Researcher: The target is thiosulfate sulfurtransferase from Halalkalibacter wakoensis: MIGEKDIVIFDVRSPEEYKGEKILAKRGGHIPSAVNLEWNRVLEKEIPIYKPAEEIDLLLKKAGVTRDKRVVVYCHKAMRASHMYVTLRLMGFENLTVYEGSWIEWGNDPHTPVTNPS

The starting nanobody, numbered sequentially along its chain, is: QVQLVESGGGLAKPGGSLRLSCVATGTIESLLIMGWYRQAPGKDRELVAEINLYGRIIYADSVKGRFTISRDDAKNAVYLQMSDLKSEDTAVYYCNIMILVREHGALPLYDYWGQGTRVTVSS

The predicted pose of the binder on its target:
Amino acid sequence: MIGEKDIVIFDVRSPEEYKGEKILAKRGGHIPSAVNLEWNRVLEKEIPIYKPAEEIDLLLKKAGVTRDKRVVVYCHKAMRASHMYVTLRLMGFENLTVYEGSWIEWGNDPHTPVTNPS
Amino acid sequence: QVQLVESGGGLAKPGGSLRLSCVATGTIESLLIMGWYRQAPGKDRELVAEINLYGRIIYADSVKGRFTISRDDAKNAVYLQMSDLKSEDTAVYYCNIMILVREHGALPLYDYWGQGTRVTVSS
Repeated sequence: MIGEKDIVIFDVRSPEEYKGEKILAKRGGHIPSAVNLEWNRVLEKEIPIYKPAEEIDLLLKKAGVTRDKRVVVYCHKAMRASHMYVTLRLMGFENLTVYEGSWIEWGNDPHTPVTNPS
Repeated sequence: QVQLVESGGGLAKPGGSLRLSCVATGTIESLLIMGWYRQAPGKDRELVAEINLYGRIIYADSVKGRFTISRDDAKNAVYLQMSDLKSEDTAVYYCNIMILVREHGALPLYDYWGQGTRVTVSS
């Protein structure tokens, strides 16, 4: 899956977690080739409502998340990923999976590959 | 807390019509998806129709052209207009609503189900 052009690994943690600046497992960073957009960027800042569909679509496209790909979503413990999964369903994405192990599994396994920009 | 009140089920003849209603009551900040599922005896529950907050609609192939889903956000309601009913439509129909709620500094997603309303289509 990692590096396949038909698959997007979608990290919905904070940019600090993605960059390895905030470390919440034995290792920091992200799954190799993962793209990042924090899960709550699709909501209005002040109230718990979704942004307009056009704005969300632009955010996803800028992050590299498009409907022609199989999207695998993860976060730290799958909670934030479940939110983004719903968002993607609302936006009409069909080929979706949540990696339920997320970073707490991947980052704590010494044998999985990691990208850590910090 | 959110409660769902379903109505409109019952007995119909083939070719007939029924209109199902589901009204959500309680504190609701954001209705994301509203829909109808059904379960016939001995079968798994299946999606009939759903409509999301942006107006995107999905129908099961078996009901396309015969059933119409709509939502009324002012009333927190979802409706299923069933036309040209067939015996295969006999099932218990369940309303489903997914909402986003603010709780204790978090934004949980809640999935609510109605108790079900029976639809029987027989001659």

Modeller: Every structure and binding effect we discuss is computed, not measured.

Researcher: What happens on changing the binder's leucine 53 to asparagine?

Modeller: Leu53, in CDR2, rests against the target's Tyr50 and Leu90. The substitution is expected to hurt, so leucine stays. The mutant has no reliable bound model, but a small polar amide is probably a poor partner for an aromatic ring and an aliphatic side chain.

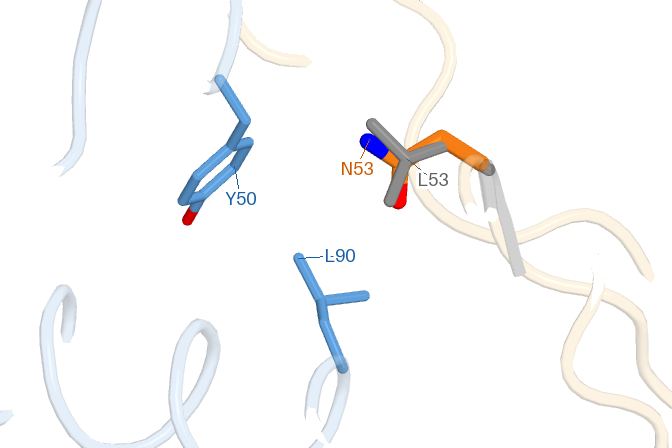
Leucine 53 to asparagine beside target Tyr50 and Leu90, with the old side chain gray, the new one orange and target residues blue. Only one of the repeated predictions is pictured each time, with dashes for its possible hydrogen bonds; the discussion ignores those that don't recur across predictions.

Researcher: How about serine 30 to alanine, leucine 32 to isoleucine and asparagine 52 to glycine together?

Modeller: In CDR1, Ser30 grazes target Pro48 and Leu32 meets target Tyr50. In CDR2, Asn52 lies against target Leu90 and hydrogen-bonds to its backbone. This combination is predicted to be very damaging, and its placement is uncertain. Glycine cannot supply a side-chain hydrogen bond and may loosen the loop, though the three effects cannot be separated.

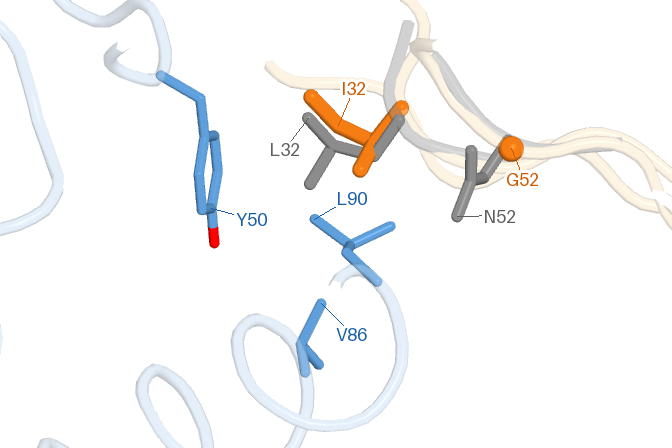
Leucine 32 to isoleucine and asparagine 52 to glycine, overlaid on the earlier pose, with target Tyr50, Val86 and Leu90.

Researcher: And leucine 32 to isoleucine with leucine 53 to phenylalanine and methionine 98 to leucine?

Modeller: Both original leucines touch target Tyr50, with Leu53 also reaching target Leu90, while Met98 in CDR3 contacts target Val86. The mutant underperforms the starting design in silico. Its contacts cannot be assigned with confidence. All three positions remain hydrophobic, which suggests that shape matters too.

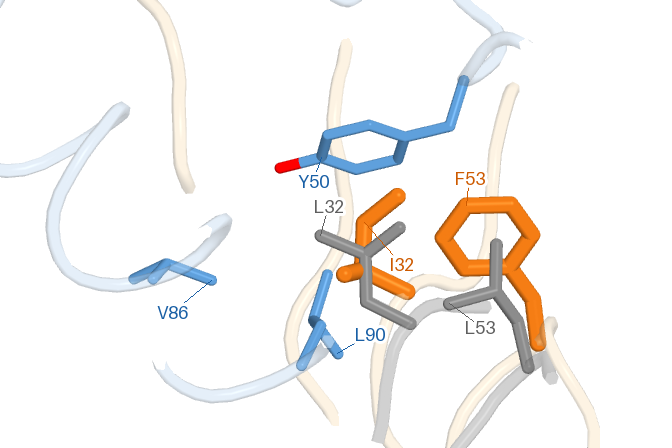
Leucine 53 to phenylalanine and leucine 32 to isoleucine, with target Tyr50, Val86 and Leu90.

Researcher: What does leucine 53 to phenylalanine do alone?

Modeller: Replacing just that leucine, against target Tyr50 and Leu90, is expected to hurt. No dependable pose emerges, but the ring may be too bulky or rigid. With asparagine also disfavored, the site seems to prefer both leucine's size and its nonpolar character.

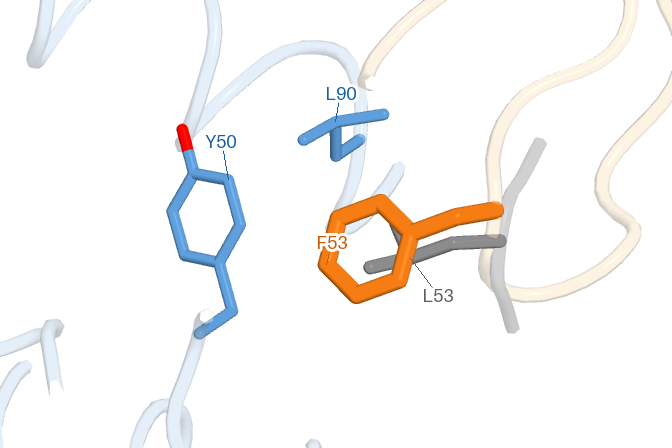
Leucine 53 to phenylalanine, with target Tyr50 and Leu90.

Researcher: What about methionine 98 to glycine plus leucine 107 to serine?

Modeller: Both are in CDR3. Met98 touches target Val86; Leu107 sits among target Trp39, Leu43 and Pro48, and its backbone hydrogen-bonds to target His83. The pair is predicted to be damaging. The bound arrangement is unclear, though losing nonpolar surface at either position could be responsible.

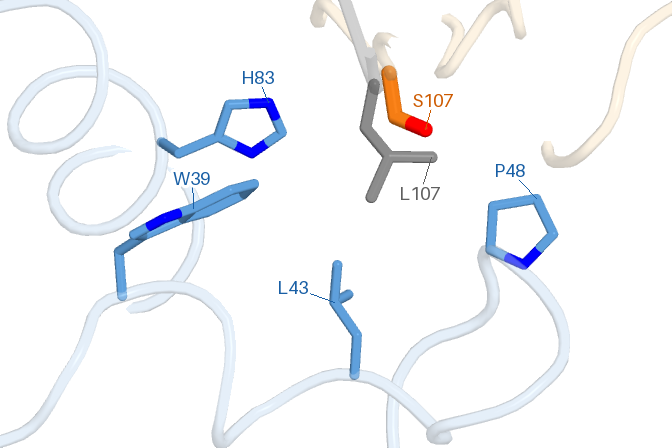
Leucine 107 to serine, overlaid on the earlier pose, with target Trp39, Leu43, Pro48 and His83.

Researcher: How does serine 30 to glycine fare?

Modeller: The binder's Ser30 only brushes target Pro48. This mutant underperforms in silico, so the starting sequence remains the best design so far. There is no trustworthy pose, and such a faint contact hardly explains the result. Extra flexibility in CDR1 is one possibility.

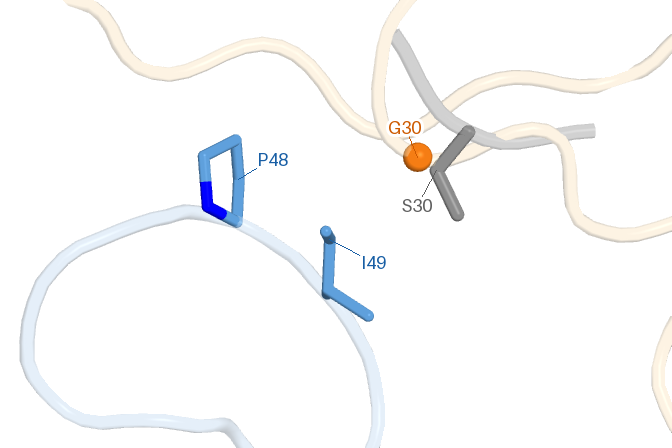
Serine 30 to glycine, with target Pro48 and Ile49.

Researcher: And leucine 107 to phenylalanine?

Modeller: This is the CDR3 leucine beside target Trp39, Leu43 and Pro48, with the backbone bond to target His83. The substitution is expected to help and is carried forward. Phe107 contacts target Leu43, Ile47 and Pro48, giving up Trp39 and the His83 bond, while binder Ser30 gains a hydrogen bond to the backbone of target Pro48. The broader side chain plausibly covers this hydrophobic patch better.

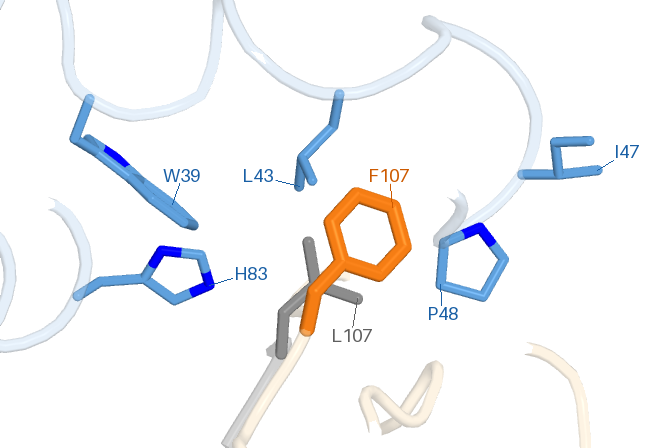
Leucine 107 to phenylalanine, with target Trp39, Leu43, Ile47, Pro48 and His83.

Researcher: What comes of glutamate 29 to leucine with serine 30 to glutamine?

Modeller: In CDR1, Glu29 leans on target Pro48, and Ser30 bonds to that proline's backbone. The pair is predicted to be advantageous and joins Phe107 in the best design so far. Leu29 covers target Pro48 and Ile49, while Gln30 touches that isoleucine and hydrogen-bonds to the backbone of target Tyr50.

In CDR3, Met98 regains contact with target Val86, Leu100 leaves target Leu43 and Pro48, and Arg102 loses its bond to the backbone of target Glu46. Leucine probably suits this nonpolar loop segment better than a carboxylate, and glutamine reaches farther than serine, but either could account for the gain.

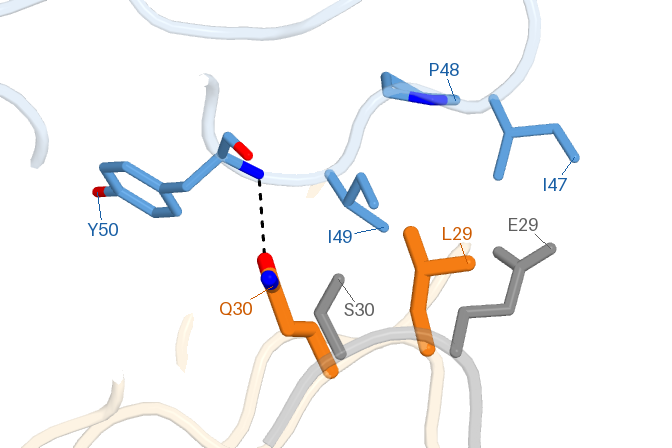
Glutamate 29 to leucine and serine 30 to glutamine, with target Ile47, Pro48, Ile49 and Tyr50.

Researcher: How about asparagine 52 to glutamate, tyrosine 54 to alanine and leucine 109 to phenylalanine?

Modeller: Binder Asn52 bonds to the backbone of target Leu90. Its CDR2 neighbor Tyr54 bonds to the backbone of target Lys51 and lies across target Pro52, Ala53 and Met91. Leu109, in CDR3, meets target His83 and Val86. The mutant underperforms badly in silico and cannot be placed reliably. Alanine removes tyrosine's ring and hydroxyl, and glutamate cannot donate a hydrogen bond as asparagine does, so lost CDR2 anchoring is a plausible cause.

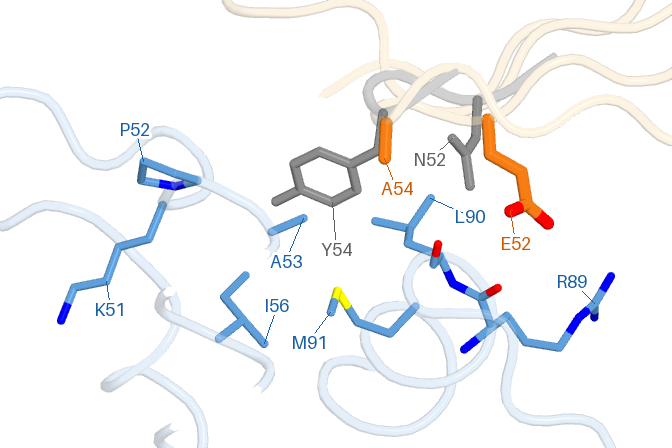
Tyrosine 54 to alanine and asparagine 52 to glutamate, overlaid on the earlier pose, with target Lys51, Pro52, Ala53, Leu90 and Met91.

Researcher: What does valine 101 to isoleucine do?

Modeller: Val101 is in CDR3 but makes no consistent contact with the target. The substitution is predicted to be tolerated, with about the same standing, so valine stays. Ile101 likewise finds no lasting partner, which may explain the indifference, although binder Phe107 trades target Pro48 for Met79.

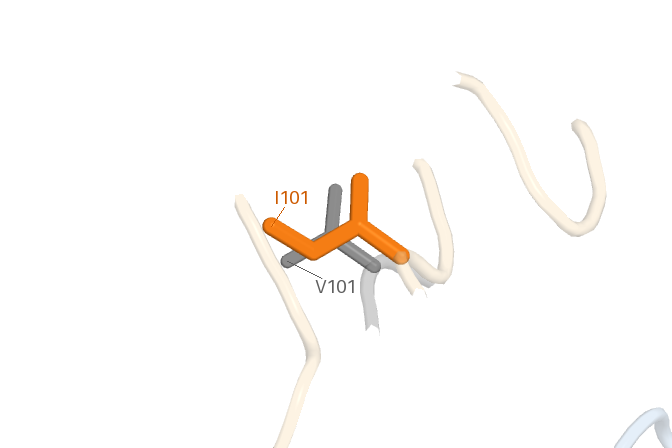
Valine 101 to isoleucine, with no target residue near enough to draw.

Researcher: And isoleucine 33 to valine, asparagine 52 to valine and leucine 100 to phenylalanine?

Modeller: Ile33 in CDR1 and Asn52 in CDR2 both engage target Leu90, while Leu100 in CDR3 touches target Tyr50. Together the substitutions are expected to hurt greatly. Val33 scarcely reaches Leu90, Val52 touches it without the hydrogen bond, and Phe100 keeps the Tyr50 contact. Binder Gln30 adds packing against target Tyr50, but binder Leu53, Met98 and Leu109 lose target Leu90, Val86 and His83, respectively. A loosened hold around Leu90 seems the likeliest reason.

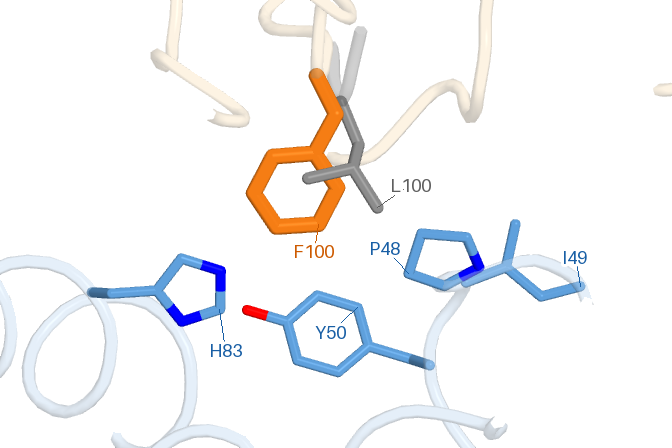
Leucine 100 to phenylalanine, with target Pro48, Ile49, Tyr50 and His83.

Researcher: What about leucine 29 to valine, asparagine 52 to aspartate and arginine 56 to tyrosine?

Modeller: Leu29 covers target Pro48 and Ile49, Asn52 bonds to target Leu90, and Arg56 in CDR2 rests on target Gly92. This set is predicted to be severely damaging, with no convincing bound model. Aspartate keeps asparagine's shape but swaps its hydrogen-bond donor for a charge, which may sit poorly beside a backbone carbonyl. The other substitutions could also contribute.

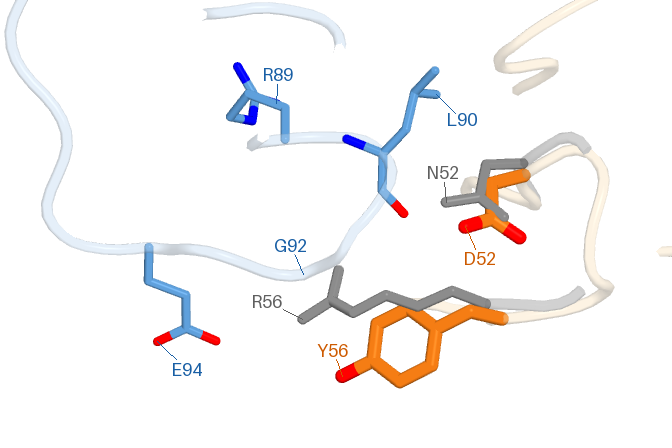
Arginine 56 to tyrosine and asparagine 52 to aspartate, overlaid on the earlier pose, with target Arg89, Leu90, Gly92 and Glu94.

Researcher: How do leucine 100 to phenylalanine, arginine 102 to tyrosine and tyrosine 110 to valine fare?

Modeller: All are in CDR3. Leu100 touches target Tyr50, Arg102 just skims target Pro48, and Tyr110 has no stable target contact. The mutant outperforms the best design so far in silico, and all three substitutions are kept. Phe100 spans target Tyr50, His83 and Val86. Tyr102 nestles among target Trp39, Leu43, Pro48 and His83, hydrogen-bonding to the histidine, while Val110 stays unengaged.

Binder Phe107 gains target Trp39 and Met79 and leaves Pro48, and binder Gln30 adds packing against target Tyr50. Binder Met98 and Leu109 lose target Val86 and His83, respectively. The new rings probably fill the space between the target's loop and helices. Phe100 also appears in a much poorer mutant, so its individual value is unsettled.

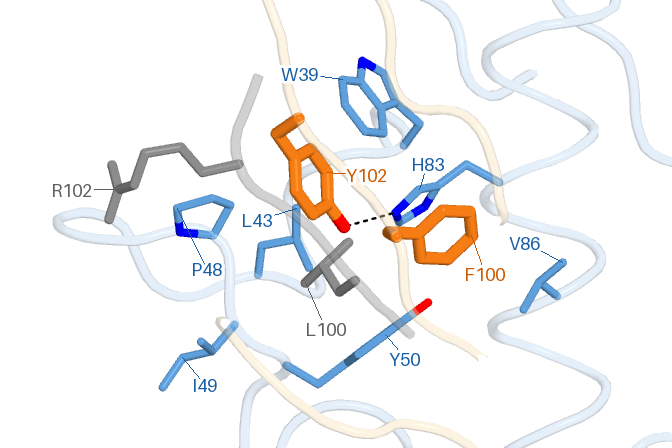
Leucine 100 to phenylalanine and arginine 102 to tyrosine, with target Trp39, Leu43, Pro48, Tyr50, His83 and Val86.

Researcher: And phenylalanine 107 to glutamine?

Modeller: Binder Phe107 now lies against target Trp39, Met79, Arg80 and His83. The substitution is expected to hurt, so phenylalanine stays. Gln107 hydrogen-bonds to the backbone of target Pro48 and, through its own backbone, to target His83. Binder Tyr54 gains target Leu90, but Phe100 loses target Val86, and Tyr102 loses target Leu43 and its bond to His83. The new polar contacts apparently cannot replace the ring's packing.

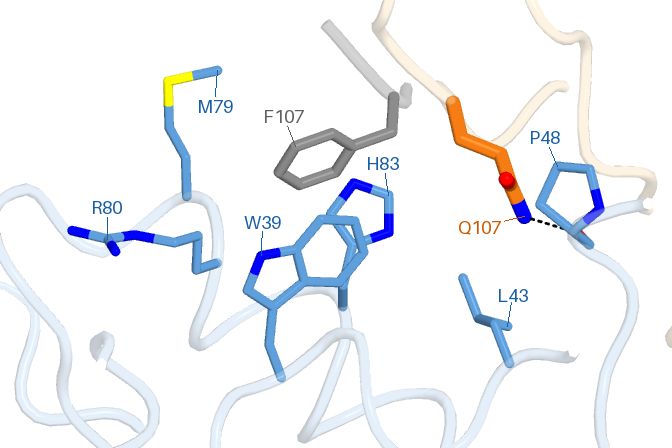
Phenylalanine 107 to glutamine, with target Trp39, Leu43, Pro48, Met79, Arg80 and His83.

Researcher: What happens with leucine 29 to proline, tyrosine 54 to alanine and leucine 109 to phenylalanine?

Modeller: Leu29 contacts target Pro48 and Ile49; Tyr54 engages target Lys51, Pro52, Ala53 and Met91; and Leu109 only grazes target Val86. The mutant underperforms by a wide margin in silico. The binder shifts, leaving Pro29 faintly touching target Ile49, and Ala54 just brushing target Ala53 and Leu90.

Phe109 takes up target Tyr50, His83 and Val86, while binder Phe100 exchanges the latter two for target Leu43 and binder Asn52 loses its packing against target Leu90. Binder Arg56 gains a salt bridge to target Glu94, and binder Pro108 meets target His83. Losing Tyr54 may be costly, or Phe109 may compete with its neighbors; those two substitutions never appear apart.

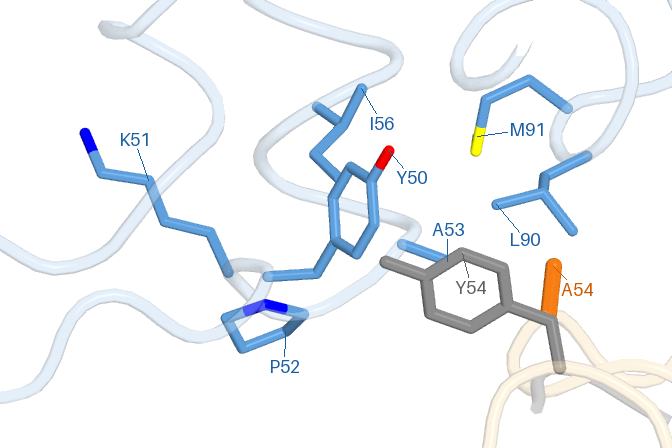
Tyrosine 54 to alanine, with target Lys51, Pro52, Ala53, Leu90 and Met91.

Researcher: Which design is best overall?

Modeller: It carries Leu29, Gln30, Phe100, Tyr102, Phe107 and Val110. It far outperforms the start in silico, with a confidently modelled interface: QVQLVESGGGLAKPGGSLRLSCVATGTILQLLIMGWYRQAPGKDRELVAEINLYGRIIYADSVKGRFTISRDDAKNAVYLQMSDLKSEDTAVYYCNIMIFVYEHGAFPLVDYWGQGTRVTVSS

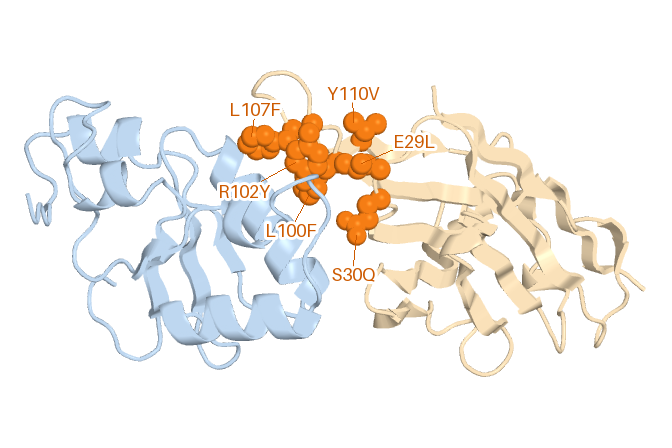
The final complex, with the target pale blue, the binder pale orange and side chains differing from the start as orange spheres.

Researcher: What does this target want from a binder?

Modeller: The predictions favor well-fitted hydrophobic packing, supported by hydrogen bonds to the target's backbone. In CDR1, that means nonpolar Leu29 and the long amide of Gln30 along target Pro48 to Tyr50, with Leu32 and Ile33 retained against target Tyr50 and Leu90. In CDR2, they favor leucine at 53, flanked by Asn52 and Tyr54 bonding to the backbone at target Leu90 and Lys51. In CDR3, they favor aromatic rings at 100, 102 and 107, gathered around target His83 and reaching target Tyr50 and Trp39.

They disfavor asparagine or phenylalanine at binder position 53, glycine at 30 and polar replacements at 107. Every mutant lacking binder Asn52 or Tyr54 is predicted to be much worse, though always alongside other substitutions, so keeping both is the cautious choice.